Student: The target is a DUF4440 domain-containing protein from Cyclobacteriaceae: MDDVLITTGAGTLISGKKALQDYIKRASGPKMYWIRTPEEIKVNPESKLAWETGTWKGYFEDSDKPVVGGNYSAQWTKKSGIWLIQSQLFVTLTLE

The starting nanobody is: QVQLQESGGGLVQAGGSLRLSCAASGNISSAIIMGWYRQAPGKEREFVAGIFRNGATYYADSVKGRFTISRDNAKNTVYLQMNSLKPEDTAVYYCAVSFDPVINDSDPNTYWGQGTQVTVSS

Structure prediction before any mutation:
Amino acid sequence: MDDVLITTGAGTLISGKKALQDYIKRASGPKMYWIRTPEEIKVNPESKLAWETGTWKGYFEDSDKPVVGGNYSAQWTKKSGIWLIQSQLFVTLTLE
Amino acid sequence: QVQLQESGGGLVQAGGSLRLSCAASGNISSAIIMGWYRQAPGKEREFVAGIFRNGATYYADSVKGRFTISRDNAKNTVYLQMNSLKPEDTAVYYCAVSFDPVINDSDPNTYWGQGTQVTVSS
């Protein structure tokens, strides 16, 4: 989505696909991978919107133990004919 | 707001050791990642070492086995122990802290120190 809206786990707002690409490009540090686990998805076919919630975890590239995580929510839209994330909100929480 | 101040840099002969300290003005115990970066003249700033809130550490290949990152939450301080120093370790070393899970210049939740010079003579 060219007009995607993301908030990071500490509340940084990233508005638009170009801003998101620039944010990812400027990230530095160890290589990591991220896993989102959906817990609930609700669809409204009339509005072509979907709501998703779940948990997320981040890992060092060479590890299967998470080092960070939290909750997320996402709004999907099918206005272009395919489901795309229109907005996504993260919050960083304490891992157990 | 967090302000970071590095100390412990200086001139050292190859094979020697230095310990860098990064003192924070605000509480950094809830920071997600803390790290050390370095920038040699004419080069881009590069990652050196990082430590996550859960204690997990990660190192650049060029320093692995020689450098150790640690934190002392009671003193609100992050350390970098540098052993077996080489001339190519010569750089300004920066401390960084982020309340997001990534260190990022574009993120207002990322904070940087002023830097401390490390010079390793051959």

All structures and binding effects here are computed predictions, not measurements.

The binder's Asp100 hydrogen-bonds to the target's Thr8, Thr12 and the backbone of Gly9 and Ala10. Would p.Asp100Glu tighten or loosen the grip?

Tutor: Tighten it, by prediction, making this the current lead. Glu100 keeps those bonds except the one to Gly9. Its extra length may position the acid more comfortably, though the contacts show no clear gain.

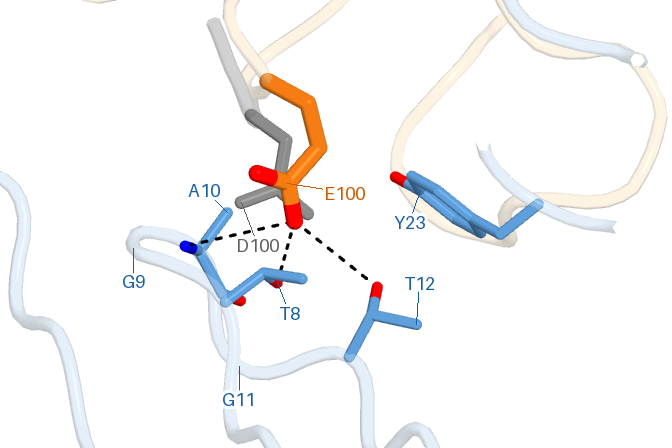
Substitution p.Asp100Glu near target Thr8, Ala10 and Thr12, with the old side chain gray, the new orange and target residues blue. Here and below, any dashes link polar atoms that lie close in one sampled model; only those that persist from model to model count as bonds in the text.

Student: Binder Val102 rests against target Ala27. How would binding shift with p.Val102Tyr?

Tutor: It is not expected to shift much, so valine stays. Tyr102 adds packing and a hydrogen bond with target Tyr23, but binder Glu100 loses its bond to Thr12, perhaps cancelling the gain.

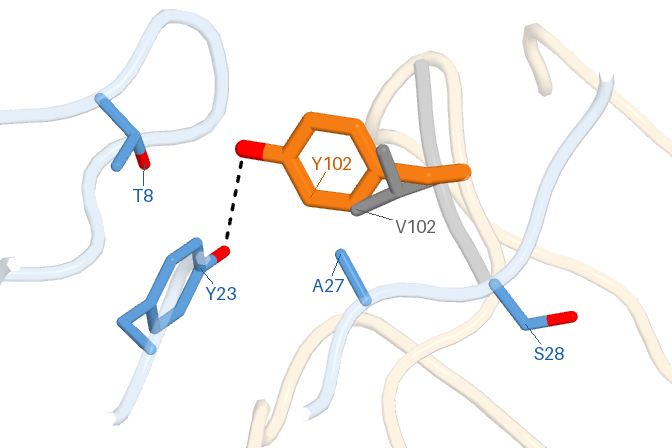
Substitution p.Val102Tyr near target Tyr23 and Ala27.

Student: Binder Ser106 only grazes target Arg26. Can you tell me how binding shifts, if at all, with p.Ser106Leu?

Tutor: Predicted binding shifts upward, and leucine is kept. It lies against the target's helix at Asp22, Tyr23 and Arg26, probably burying surface that serine is too small to cover.

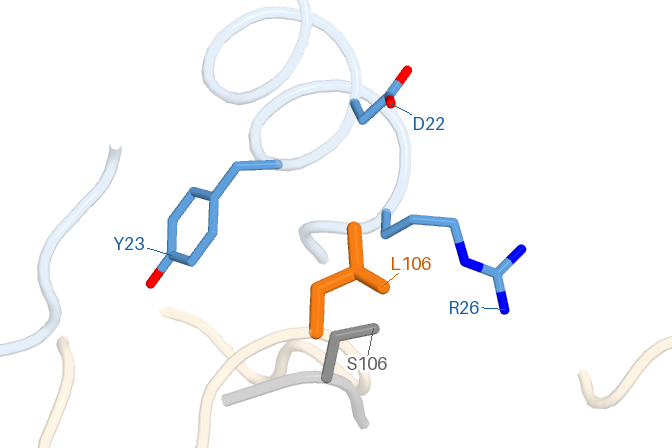
Substitution p.Ser106Leu near target Asp22, Tyr23 and Arg26.

Student: Binder Tyr58, in CDR2, leans on target Gly29 and Pro30. Is p.Tyr58Thr likely to make the binder stickier?

Tutor: No, it is predicted to be less sticky, and is dropped. Thr58 touches target Pro30 and Phe60 but not Gly29, and contacts rearrange elsewhere. A short side chain may cover this patch less well.

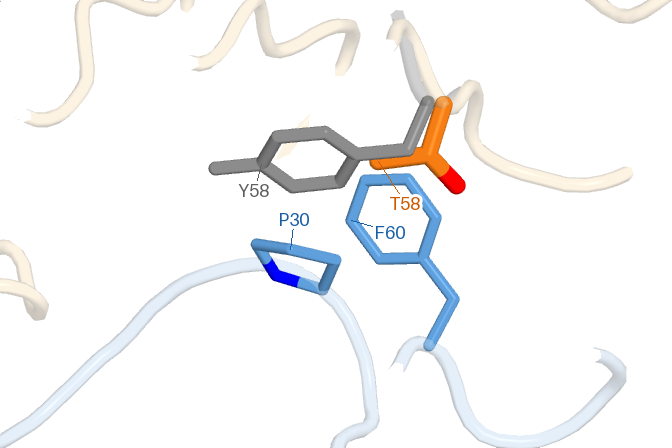
Substitution p.Tyr58Thr near target Pro30 and Phe60, with the old binder overlaid on the new pose.

Student: Binder Ile103 pairs backbone to backbone with target Ser28, and binder Asp105 forms a salt bridge with Arg26. If the current lead acquires p.Ile103Asn/p.Asp105Thr, which way does binding move?

Tutor: Sharply downward in the prediction, so neither is kept. No reliable bound arrangement emerges. Losing the charge or the hydrophobic side chain could be responsible, but this round cannot separate them.

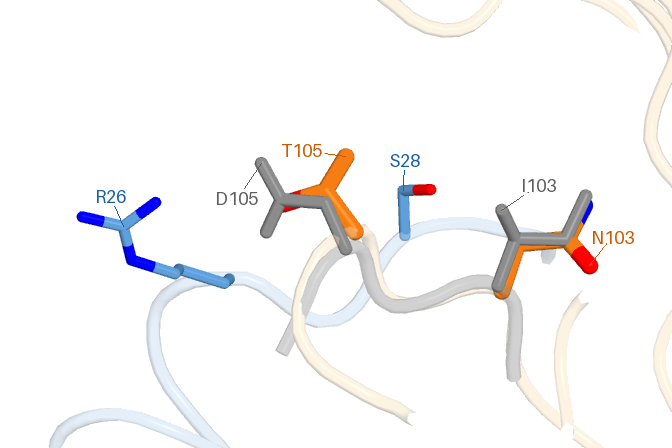
Substitutions p.Ile103Asn/p.Asp105Thr near target Arg26 and Ser28.

Student: Binder Phe99 brushes target Ala10, while binder Asn104 hydrogen-bonds to the Tyr23 backbone and nestles against Tyr23, Arg26 and Ala27. Would p.Phe99Tyr/p.Asn104Asp tighten or loosen the grip?

Tutor: Loosen it greatly, as modelled, and both are discarded. The binder cannot be placed with confidence. Aspartate cannot donate asparagine's hydrogen bond, a plausible cause, though Tyr99 may contribute.

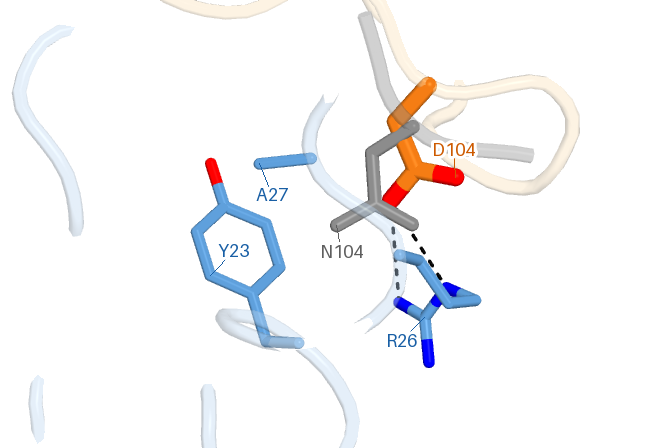
Substitution p.Asn104Asp near target Tyr23, Arg26 and Ala27.

Student: Binder Phe52 contacts target Pro30, Met32, Phe60 and Val67. Binder Tyr58 meets Gly29 and Pro30, binder Phe99 skims Ala10, and binder Asp107 hydrogen-bonds to Thr12 and Tyr23. How would binding shift with p.Phe52Tyr/p.Tyr58Lys/p.Phe99Trp/p.Asp107Ser?

Tutor: It is expected to strengthen, and all four join the current lead. Tyr52 keeps target Phe60 and Val67, Trp99 still hardly reaches Ala10, and Ser107 retains the Thr12 bond. Lys58 lies across target Pro30 and Phe60 and forms a salt bridge with Asp62. That charge pair may help, but no substitution can be credited alone.

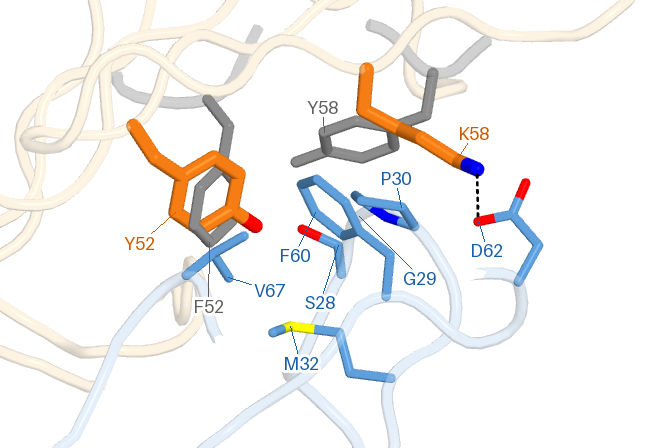
Substitutions p.Phe52Tyr/p.Tyr58Lys near target Pro30, Phe60, Asp62 and Val67.

Student: Binder Ser107 now bonds to target Thr12 and touches Tyr23. How does binding shift, if at all, with p.Ser107Met?

Tutor: Computed binding shifts far downward, so serine stays. Met107 touches both residues without the hydrogen bond, and binder Leu106 loses contact with Tyr23. The site probably needs something compact and polar.

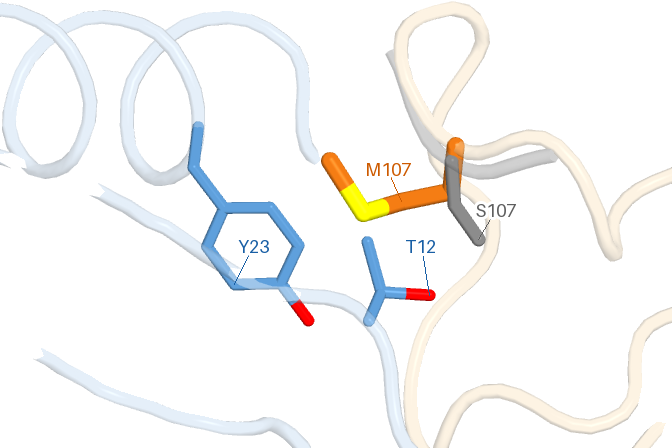
Substitution p.Ser107Met near target Thr12 and Tyr23.

Student: Binder Lys58 pairs with target Asp62, and binder Leu106 covers Asp22, Tyr23 and Arg26. Is p.Lys58Arg/p.Leu106Tyr likely to make the binder stickier?

Tutor: No, less sticky by prediction, and the current lead stands. Arg58 keeps the salt bridge and Tyr106 additionally reaches target Thr12, but binder Asp105 loses its bridge to Arg26. The larger ring may disturb its neighbors, although arginine could share the blame.

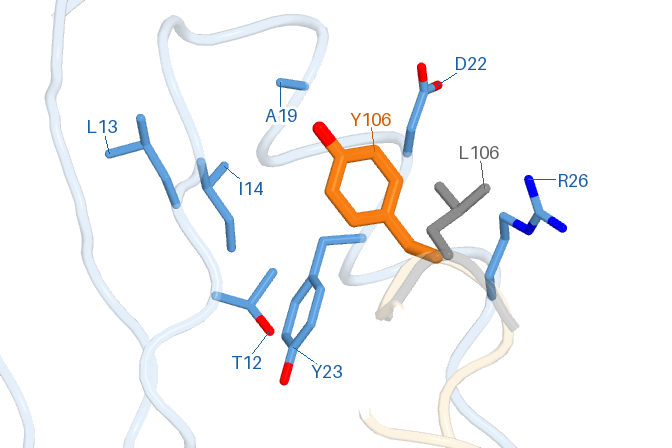
Substitution p.Leu106Tyr near target Thr12, Asp22, Tyr23 and Arg26.

Student: With binder Leu106 still on that target helix, suppose the current lead acquires p.Leu106Gly. Which way does binding move?

Tutor: Downward, the prediction says, so leucine remains. Gly106 scarcely meets target Tyr23 and Arg26, and the binder's Asp105 salt bridge disappears. Glycine likely sacrifices packing and makes the loop floppier.

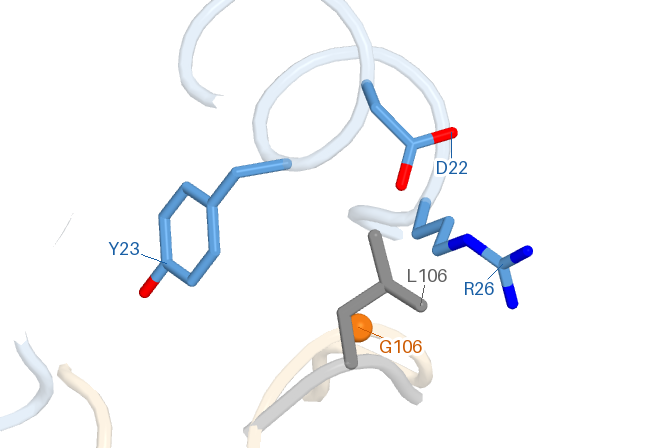
Substitution p.Leu106Gly near target Asp22, Tyr23 and Arg26.

Student: Binder Ile33, in CDR1, has no consistent target contact, while binder Pro101 sits against target Trp34, Trp56 and Val68. Would p.Ile33Val/p.Pro101Ser tighten or loosen the grip?

Tutor: Tighten it, as modelled, and both carry forward. Ser101 keeps the same partners, and Val33 still has no steady one. Binder Tyr52 gains target Met32 and Val68, and binder Tyr37 bonds to the Ser28 backbone. The benefit may be an indirect settling of the interface, from either substitution or both.

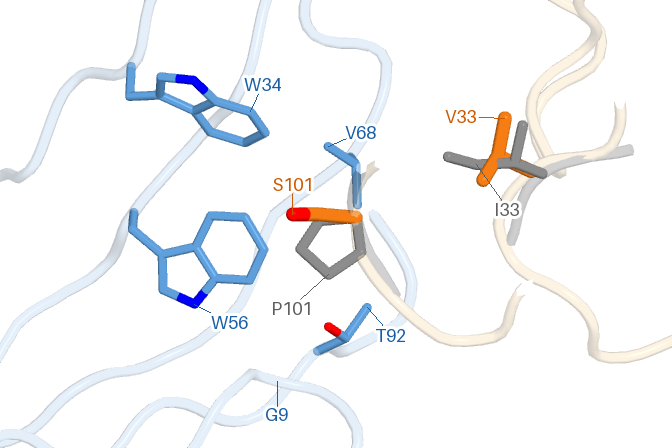
Substitutions p.Ile33Val/p.Pro101Ser with target Trp34, Trp56 and Val68.

Student: Binder Tyr52 now covers target Met32, Phe60, Val67 and Val68, and binder Pro108 rests on Thr12. How would binding shift with p.Tyr52Ser/p.Pro108Phe?

Tutor: It is predicted to weaken greatly, and the pair is dropped. There is no dependable complex to inspect. Stripping a ring from that hydrophobic patch is plausibly costly, but losing proline may matter too.

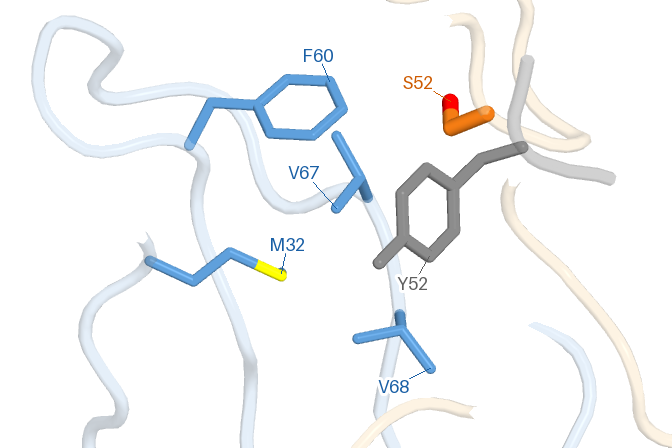
Substitution p.Tyr52Ser near target Met32, Phe60, Val67 and Val68.

Student: Taking binder Pro108 on its own, against target Thr12, how does binding shift, if at all, with p.Pro108Arg?

Tutor: Modelled binding shifts downward, so proline stays. Arg108 makes only glancing contact with Thr12, and binder Glu100 no longer packs against target Thr8. Proline's rigidity may hold this stretch of CDR3 in shape.

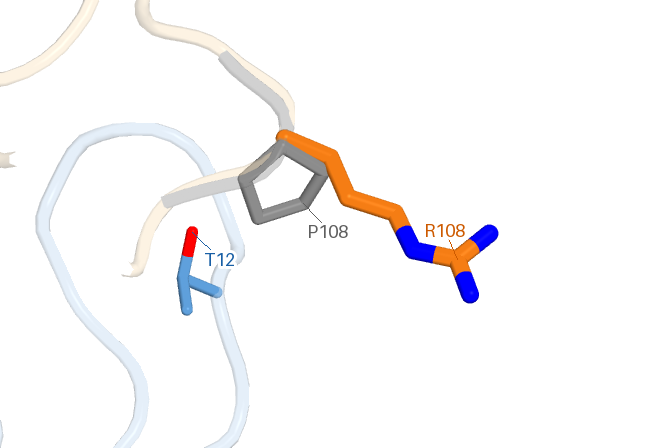
Substitution p.Pro108Arg near target Thr12.

Student: The binder's Asn54 and Asn104 hydrogen-bond to the target backbone at Pro66 and Tyr23, respectively. Is p.Asn54Gly/p.Asn104Gly likely to make the binder stickier?

Tutor: No, it is expected to be far less sticky, and both asparagines stay. Gly54 has no stable contact, and Gly104 just brushes target Arg26 and Ala27. Losing both bonds and adding flexibility probably hurts, though each position's share is unknown.

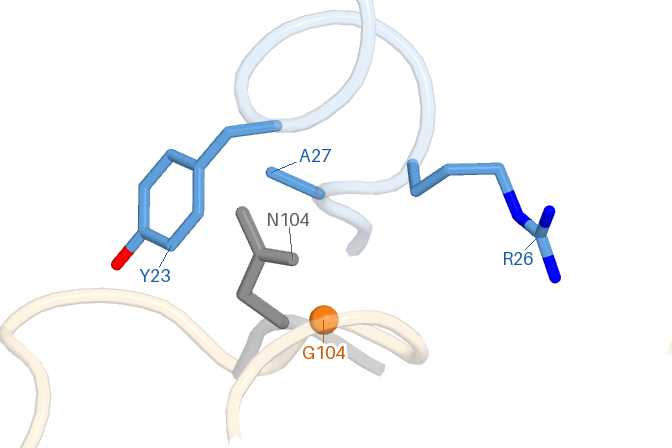
Substitution p.Asn104Gly near target Tyr23, Arg26 and Ala27.

Student: Binder Pro108 still contacts target Thr12. If the current lead acquires p.Pro108Leu, where does binding go?

Tutor: Downward, by prediction, so this is set aside. Leu108 has no lasting target contact, and binder Asn109 loses its bond to Thr12. With charged and hydrophobic replacements both falling short, proline's shape seems to be what counts.

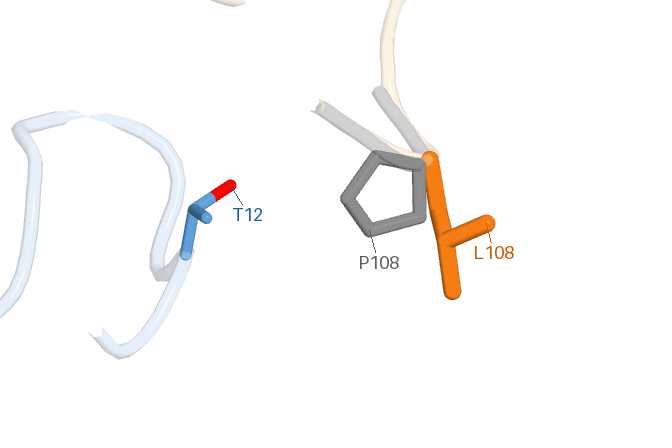
Substitution p.Pro108Leu near target Thr12.

Student: Binder Lys58 spans target Pro30 and Phe60 and pairs with Asp62. Would p.Lys58Trp tighten or loosen the grip?

Tutor: Loosen it, in the computed complex, so lysine stays. Trp58 touches all three but cannot form the salt bridge, suggesting that charge is worth more here than bulk.

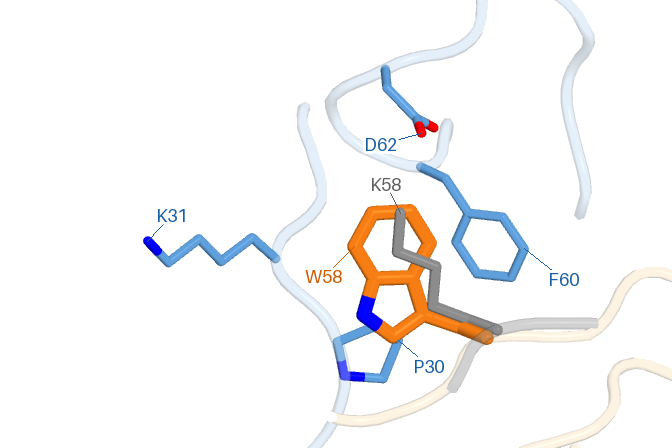
Substitution p.Lys58Trp near target Pro30, Phe60 and Asp62.

Student: Which design is best overall?

Tutor: The one carrying p.Ile33Val/p.Phe52Tyr/p.Tyr58Lys/p.Phe99Trp/p.Asp100Glu/p.Pro101Ser/p.Ser106Leu/p.Asp107Ser. Its interface is confidently modelled, and it is predicted to bind far better than the start: QVQLQESGGGLVQAGGSLRLSCAASGNISSAIVMGWYRQAPGKEREFVAGIYRNGATKYADSVKGRFTISRDNAKNTVYLQMNSLKPEDTAVYYCAVSWESVINDLSPNTYWGQGTQVTVSS

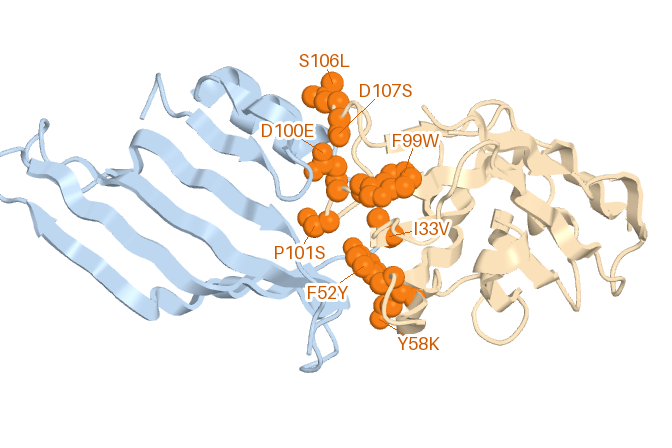
The whole final complex, with the target pale blue, the binder pale orange and side chains that differ from the start as orange spheres.

Student: What does this target want from a binder?

Tutor: The predictions favor a CDR3 that meets the target's Thr8 to Thr12 stretch with hydrogen bonds, using glutamate at 100, a small polar residue at 107 and Asn109, with proline at 108. Along the target's helix and adjoining Ser28, they favor leucine at 106 and keeping the binder's Ile103 backbone pairing, Asn104 amide and Asp105 charge, though those three are only changed alongside other substitutions.

In CDR2, they favor lysine at 58 beside target Asp62 and, less certainly, an aromatic ring at 52 over Phe60 and Val67. They argue against methionine at 107, glycine at 106, threonine or tryptophan at 58, replacing Pro108, and removing the asparagines at 54 and 104 together.